# Nanobody swaps at the surface of ParE

The target is plasmid stabilization protein ParE from Hyphomicrobiales.

Target sequence: MTPRLTREAVADLSRLYIDGFETFGSRQADRYAEGLEATLGRIAAYPRMACERPEFDPPLRLHPYGSHLIVYLISEDEDVLVIRILNARQDWQAALS

Starting nanobody, numbered sequentially rather than by an antibody scheme: QVQLVESGGGLVQAGGSLRLSCAASGITSSIDLMGWYRQAPGKERELVAGIVLRRGTAYYADSVKGRFTISRDNAKNTVYLQMNSLKPEDTAVYYCAARKVYFLAVIYWGQGTQVTVSS

Computed backbone of the complex, before any changes:
């Protein structure tokens, strides 16, 4: 059970894996990716666990994981769409503007 | 279902070269990361080199930078690992690995190919 991801979110996943590998090695990067995917599964199962942020149009939900923010919305069909997976300490506000 | 078939392993003298190939078949449309791990006796399996298939971005373990080069042929769903300046420490079973971008925790593995570097 996994949510849908935009093309940008797919690229974000690859980038975060490579960055994690280059900083911490493959064991840490693999473990981080496993936890991230488990978190995506939990969001798909319980999509309203993060509050809506109405300052965005459309309103978005932000769920933290590690050093990243999972940015998603719930479609009219009750499906989760992950928009971005952004570094929490870098430019995420600009990326969502 | 993804199947990975490695080839190109063998015995080589220190300072020599080998080229590994890994062809992916089956349901490959969402594979985005491919690469090689290696496992020496008594050690944990470690990532040696990887490549983002869609973009061609390569990444390497520090121990092989400058000696190994990973490349891709997307038309054949194949990646290659050119291993130059081989050392006895490179002796290991080399496993091809593939990850789907939506399921990074799920890794498809090849059967492995032995690389032995004699001094």
């Amino acid at each position: 059970m996994t949510p849908r991801l935009t093309r940008e979110a797919v690229a974000d996943l690859s980038r975060l894996y490579i960055d994690g590998f280059e900083t911490f090695g493959s064991r840490q990067a693999d473990r981080y990716a496993e936890g991230l995917e488990a978190t995506l599964g939990r969001i798909a199962a319980y999509p309203r666990m993060a509050c809506e942020r109405p300052e965005f149009d459309p309103p978005l939900r932000l769920h933290p994981y590690g050093s990243h923010l999972i940015v998603y919305l719930i479609s009219e069909d009750e499906d989760v769409l992950v928009i971005r997976i952004l570094n929490a300490r870098q430019d995420w506000q600009a990326a969502l503007s | 279902q993804v199947q990975l078939v490695e080839s190109g392993g063998g015995l080589v003298q220190a300072g020599g070269s080998l080229r590994l190939s890994c062809a992916a078949s089956g349901i490959t449309s969402s594979i985005d990361l491919m690469g090689w791990y290696r496992q020496a006796p008594g050690k944990e399996r470690e990532l040696v080199a990887g490549i983002v298939l869609r973009r061609g971005t390569a990444y390497y373990a520090d121990s092989v930078k400058g000696r190994f080069t990973i490349s891709r042929d997307n038309a054949k769903n194949t990646v290659y690992l050119q291993m130059n300046s081989l050392k006895p420490e490179d002796t290991a079973v080399y496993y091809c690995a593939a990850r789907k971008v939506y399921f990074l925790a799920v890794i498809y593995w090849g059967q492995g190919t032995q690389v032995t570097v004699s001094s």

All structures and binding outcomes here are computed, not measured, and may be mistaken.

## CDR contacts around target Tyr17

Q: Is binding enhanced by p.Leu33Ile in CDR1 together with p.Tyr59Met in CDR2? Binder Leu33 rests against target Tyr17, and binder Tyr59 against target Tyr17, Ile18 and Phe21.

A: No, predicted binding is diminished, and the starting design remains the running best. The variant has no reliable placement on ParE. Losing an aromatic ring from a hydrophobic patch may be responsible, though either swap could contribute.

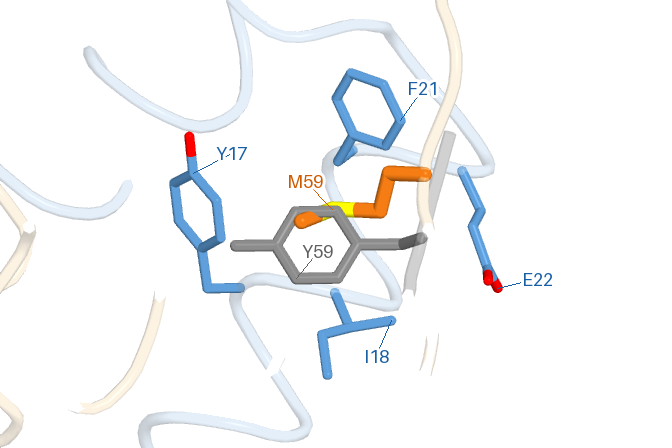
The p.Tyr59Met swap, old side chain gray and new orange, with target Tyr17, Ile18, Phe21 and Glu22 in blue. The close-ups each come from a single predicted structure, whose polar contacts are dashed; the text counts only contacts that most of the models share.

Q: Is p.Val101Trp in CDR3 a gain or a loss for binding? The valine touches target Val10.

A: A predicted gain, and it becomes the running best. The tryptophan lies against target Leu13, Ser14, Tyr17 and Ala33 and hydrogen-bonds to Ser14. Its broad ring probably buries enough surface to outweigh a lost contact between binder Ala105 and target Glu34.

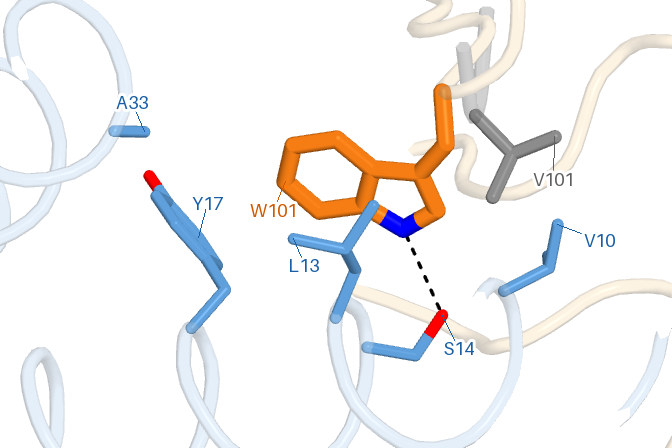
The p.Val101Trp swap among target Val10, Leu13, Ser14, Tyr17 and Ala33.

Q: Does p.Tyr59Thr weaken or strengthen the binder's grip? The tyrosine now sits against target Ile18 and Phe21.

A: It greatly weakens the predicted grip and is dropped. No dependable binding arrangement emerges. Threonine is probably too short and polar to cover these hydrophobic side chains.

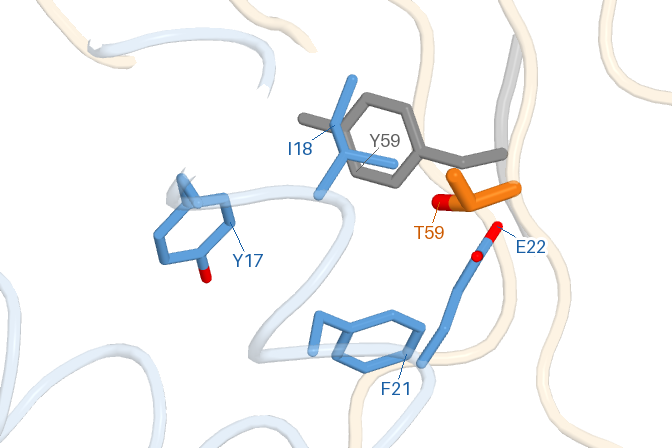
The p.Tyr59Thr swap beside target Tyr17, Ile18 and Phe21.

Q: True or false: a design with p.Thr28Ile and p.Asp32Asn in CDR1, plus p.Trp101Ile, would outperform the running best? Binder Thr28 has no steady contact, Asp32 grazes target Val10, and Trp101 spans target Leu13, Ser14, Tyr17 and Ala33.

A: False, it is predicted to underperform and is set aside. Binder Ile28 makes no lasting contact, Asn32 hydrogen-bonds to target Ser14, and Ile101 reaches only target Val10. Binder Leu33, Phe103 and Ala105 gain contacts, but these may not repay the missing tryptophan ring. No single swap is isolated.

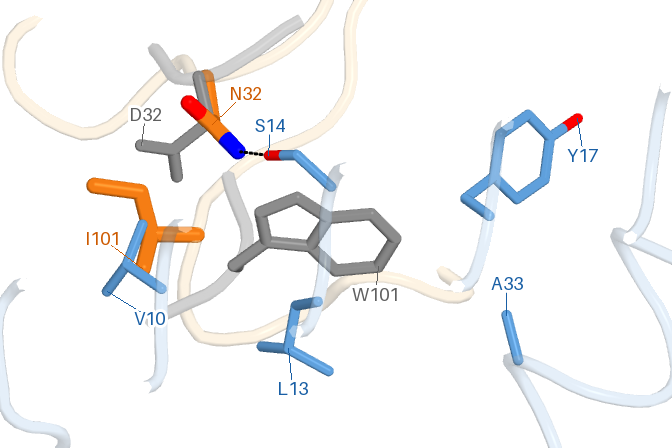
The p.Trp101Ile and p.Asp32Asn swaps near target Val10, Leu13, Ser14 and Tyr17.

## Target Glu37 and the Ile18–Phe21 patch

Q: Does pairing p.Tyr102Leu with p.Phe103Arg in CDR3 improve binding, or is it a liability? The tyrosine skims target Thr2, Pro3 and Arg4, while the phenylalanine has no steady partner.

A: It improves predicted binding, and both swaps carry forward. Binder Leu102 nestles against target Thr2, Leu5 and Glu37, and both new residues form backbone hydrogen bonds with Glu37, although binder Trp101 loses its bond to target Ser14. The loop may be seated better, but the credit belongs to the pair.

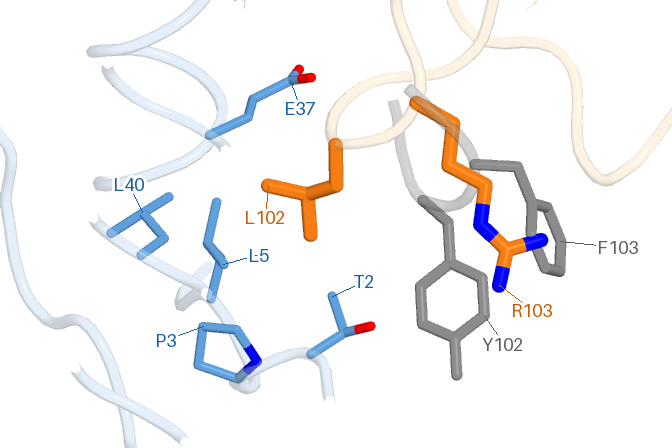
The p.Tyr102Leu and p.Phe103Arg swaps near target Thr2, Leu5 and Glu37, with the old binder overlaid on the new pose.

Q: Does p.Tyr59Ser represent an improvement? The tyrosine covers target Tyr17, Ile18 and Phe21.

A: No, it is a large predicted regression, so tyrosine stays. The variant cannot be placed with confidence. As with threonine, a hydroxyl without the ring appears insufficient for this patch.

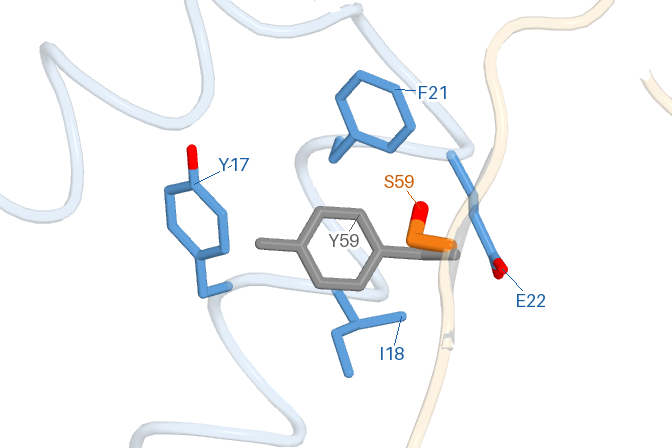
The p.Tyr59Ser swap beside target Tyr17, Ile18 and Phe21, with the variant overlaid on the earlier pose.

Q: Is binding enhanced by p.Leu104Ile in CDR3? The leucine touches target Glu37 and makes a backbone hydrogen bond with it.

A: Yes, predicted binding is enhanced, giving a new running best. Isoleucine keeps those interactions and adds target Ala33 and Glu34. Binder Trp101 regains its bond to target Ser14, and binder Ala105 again meets target Glu34. Branching nearer the backbone may fit this helix surface more snugly.

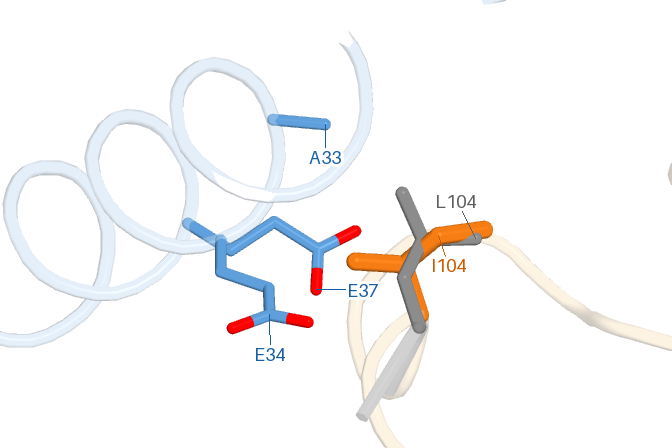
The p.Leu104Ile swap against target Ala33, Glu34 and Glu37.

Q: Is combining p.Leu33Val, p.Tyr59Val and p.Ala105Asn a gain or a loss? Binder Leu33 brushes target Tyr17, Tyr59 covers target Tyr17, Ile18 and Phe21, and Ala105 in CDR3 touches target Glu34.

A: A heavy predicted loss, and none is kept. No convincing complex emerges. Removing binder Tyr59 is a plausible cause, given the single swaps there, but the other changes may add to it.

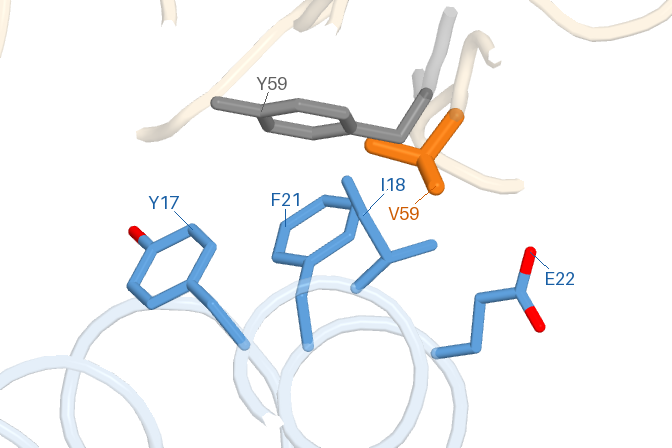
The p.Tyr59Val swap facing target Tyr17, Ile18 and Phe21.

## Target Thr2, Leu5 and the neighboring helices

Q: Do p.Trp101Leu, p.Leu102Tyr and p.Ile104Leu together weaken or strengthen the grip? Binder Trp101 meets target Leu13, Ser14 and Tyr17; Leu102 meets target Thr2, Leu5 and Glu37; and Ile104 meets target Ala33, Glu34 and Glu37.

A: They sharply weaken the modelled grip and are discarded. Binder Leu101 touches target Val10, Leu13 and Ser14 but lacks the Tyr17 contact and Ser14 bond. Binder Tyr102 still touches target Thr2 and Leu5, while Leu104 retains target Ala33 and its backbone bond to Glu37. Binder positions 102 and 103 lose their bonds to that glutamate, suggesting that the combination loosens the loop.

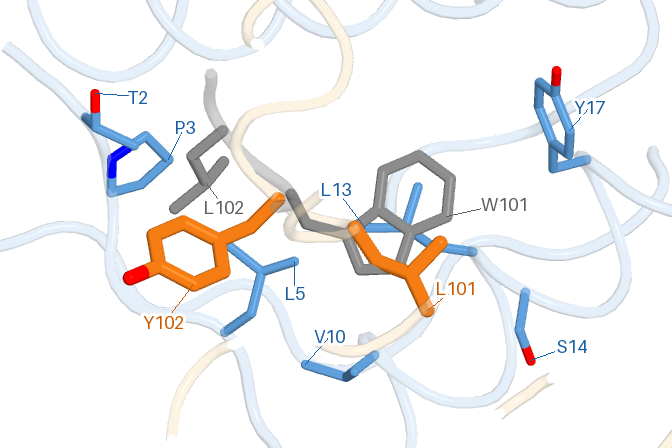
The p.Leu102Tyr and p.Trp101Leu swaps near target Thr2, Leu5, Val10, Leu13 and Ser14.

Q: True or false: p.Arg54Trp in CDR2 with p.Leu102His would outperform the running best? The arginine lies against the similarly charged target Arg7. The leucine touches target Thr2 and Leu5, with a backbone bond to Glu37.

A: False, it is expected to fall far short and is dropped. Binder Trp54 touches target Arg7 and Ala11, while His102 trades the leucine's contacts for a backbone bond to target Thr2. Among other shifts, binder Arg99 and Arg103 lose hydrogen bonds to target Tyr17 and Glu37, respectively. Polar histidine may suit target Leu5 poorly, though its effect is not isolated.

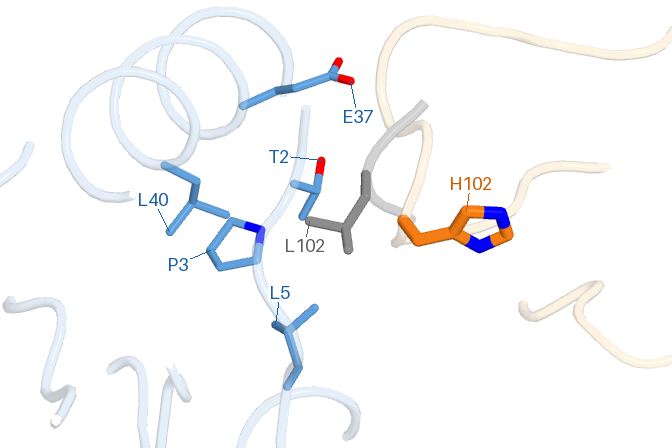
The p.Leu102His swap near target Thr2, Leu5 and Glu37.

Q: Does p.Ile104Val improve binding, or is it a liability? The isoleucine lies along target Ala33, Glu34 and Glu37.

A: It is a major predicted liability and is not kept. Valine preserves contact with target Ala33 and Glu34 and the backbone bond to Glu37, but no longer presses against that glutamate. The missing methyl group may leave a gap, although so small a change hardly explains the size of the loss.

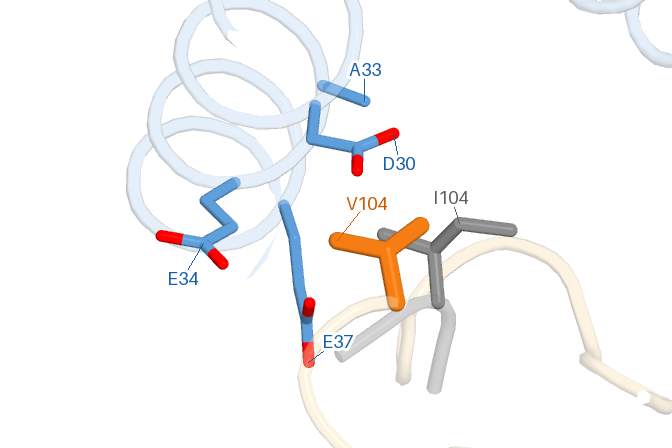
The p.Ile104Val swap beside target Asp30, Ala33, Glu34 and Glu37.

Q: Does p.Ile104Tyr represent an improvement? It replaces the same isoleucine, which touches target Ala33 and Glu34 and forms a backbone bond with Glu37.

A: No, it is a steep predicted regression, so isoleucine stays. Tyrosine only grazes target Glu34 and Glu37, and the backbone bond disappears. Binder residues 32, 33 and 99 gain contacts while 52, 57 and 59 lose some, suggesting that the bulky ring shifts the whole binder.

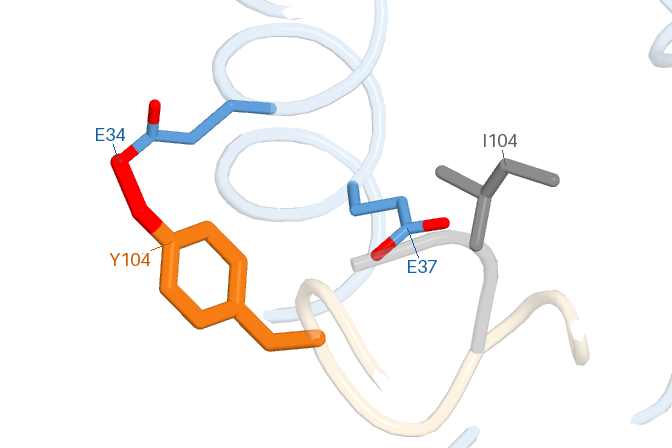
The p.Ile104Tyr swap near target Glu34 and Glu37, with the old binder overlaid on the new pose.

## The target helix from Arg7 to Ile18

Q: Is binding enhanced by p.Arg54Ala and p.Thr57Trp in CDR2, together with p.Arg103Asp? Binder Arg54 abuts target Arg7, Thr57 touches target Ile18, and Arg103 has a backbone bond with target Glu37.

A: Yes, predicted binding is enhanced, and all three join the running best. Binder Trp57 spreads over target Ala11, Ser14, Arg15 and Ile18, Ala54 has no steady contact, and Asp103 preserves the backbone bond despite reversing the charge. Binder Leu47 no longer rests on target Ser26. Broader packing and relief of repulsion may both help, but their shares are unknown.

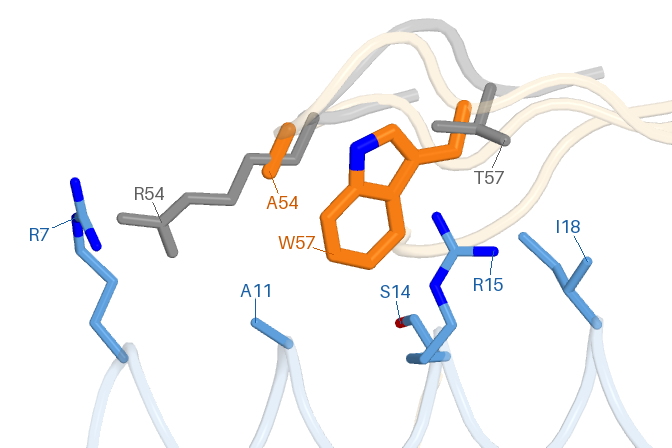
The p.Thr57Trp and p.Arg54Ala swaps along target Arg7, Ala11, Ser14, Arg15 and Ile18.

Q: Is p.Arg55Asp in CDR2 a gain or a loss? The arginine makes only glancing contact with target Arg7 and Ala11.

A: A large predicted loss, so arginine stays, even though an acid might seem suited to target Arg7. Aspartate merely brushes target Ala11, while binder Trp57 loses contact with that alanine and Trp101 with target Ala33. The effect may be indirect, as the local contacts do not explain it.

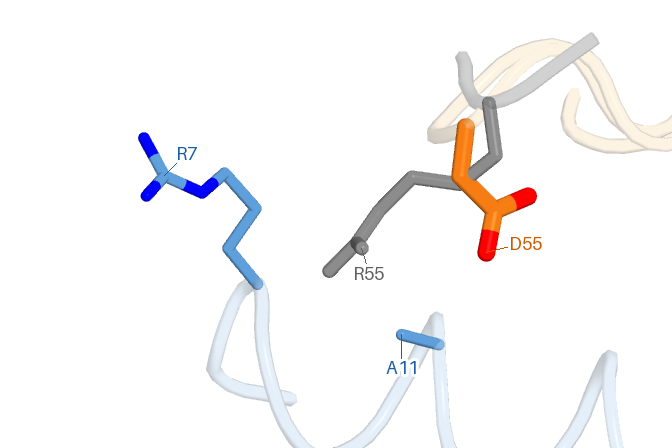
The p.Arg55Asp swap near target Arg7 and Ala11.

Q: Do p.Leu33Val, p.Trp57Phe and p.Arg99Asn weaken or strengthen the grip? Binder Leu33 skims target Ser14, and Trp57 covers target Ala11, Ser14, Arg15 and Ile18. Binder Arg99, in CDR3, hydrogen-bonds to target Tyr17 and forms a salt bridge with target Asp30.

A: They greatly weaken the predicted grip, and the running best stands. The variant's placement is too uncertain to assign contacts. Neutral asparagine cannot make the salt bridge and phenylalanine offers less surface, so either could matter, as could the valine.

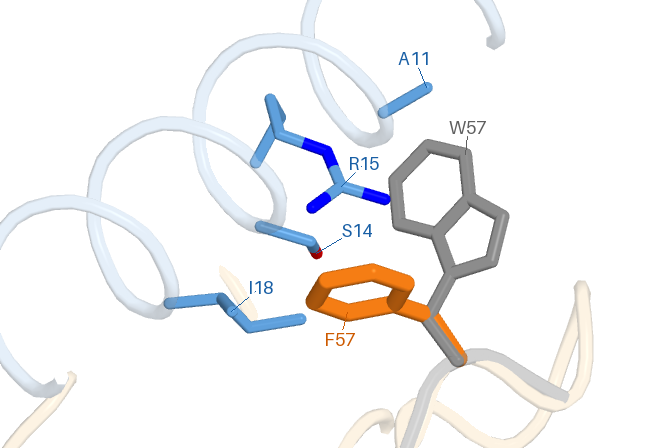
The p.Trp57Phe swap near target Ala11, Ser14, Arg15 and Ile18, with the variant overlaid on the earlier pose.

Q: True or false: p.Trp101Val would outperform the running best? The tryptophan covers target Leu13, Ser14, Tyr17 and Ala33 and hydrogen-bonds to Ser14.

A: False, it is predicted to do far worse and is dropped. Valine reaches only target Leu13, and binder Trp57 loses target Ser14. Binder Leu102 and Asp103 lose their backbone bonds to target Glu37, whose negative charge now lies near the aspartate. The large ring therefore seems to support its neighbors as well as cover the target.

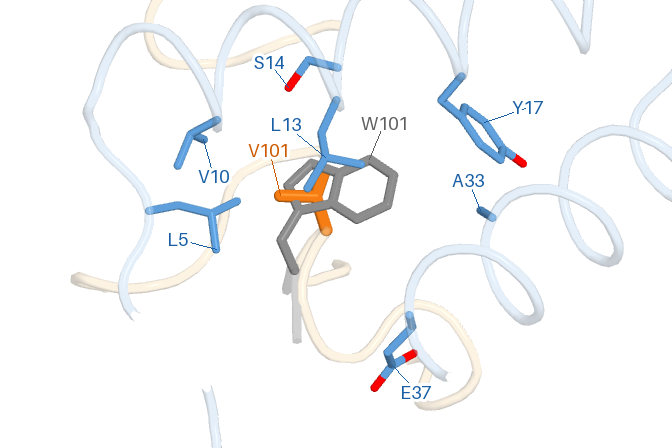
The p.Trp101Val swap among target Leu13, Ser14, Tyr17, Ala33 and Glu37.

## The whole interface

The best design overall carries p.Arg54Ala, p.Thr57Trp, p.Val101Trp, p.Tyr102Leu, p.Phe103Asp and p.Leu104Ile. It is predicted to bind far better than the start, with a confidently modelled interface.

Final sequence: QVQLVESGGGLVQAGGSLRLSCAASGITSSIDLMGWYRQAPGKERELVAGIVLARGWAYYADSVKGRFTISRDNAKNTVYLQMNSLKPEDTAVYYCAARKWLDIAVIYWGQGTQVTVSS

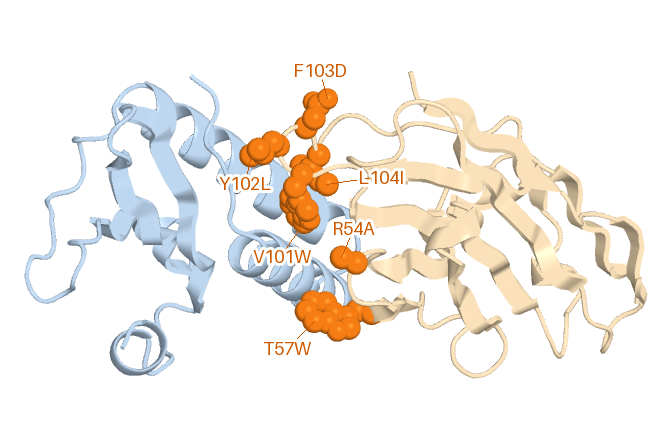
The final complex, with the target pale blue, the binder pale orange and side chains that differ from the start as orange spheres.

The predictions favor large aromatic side chains along the target helix from Ala11 to Phe21. Single swaps support binder Tyr59 and Trp101, whereas Trp57 has support only from combined changes.

In CDR3, they favor isoleucine at 104 against target Ala33, Glu34 and Glu37 and, less certainly, leucine at 102 against target Leu5. Binder positions 102 to 104 hold Glu37 through backbone hydrogen bonds, which may be why position 103 accepts either charge. Binder Arg99 supplies a salt bridge to target Asp30, while Leu47 and Val52 add hydrophobic contacts, though none of these three is tested alone.

The predictions argue against smaller, nonaromatic residues at binder positions 59 and 101, against shortening Ile104 or giving it a bulky ring, and against aspartate at 55, however marginal that arginine's contacts look.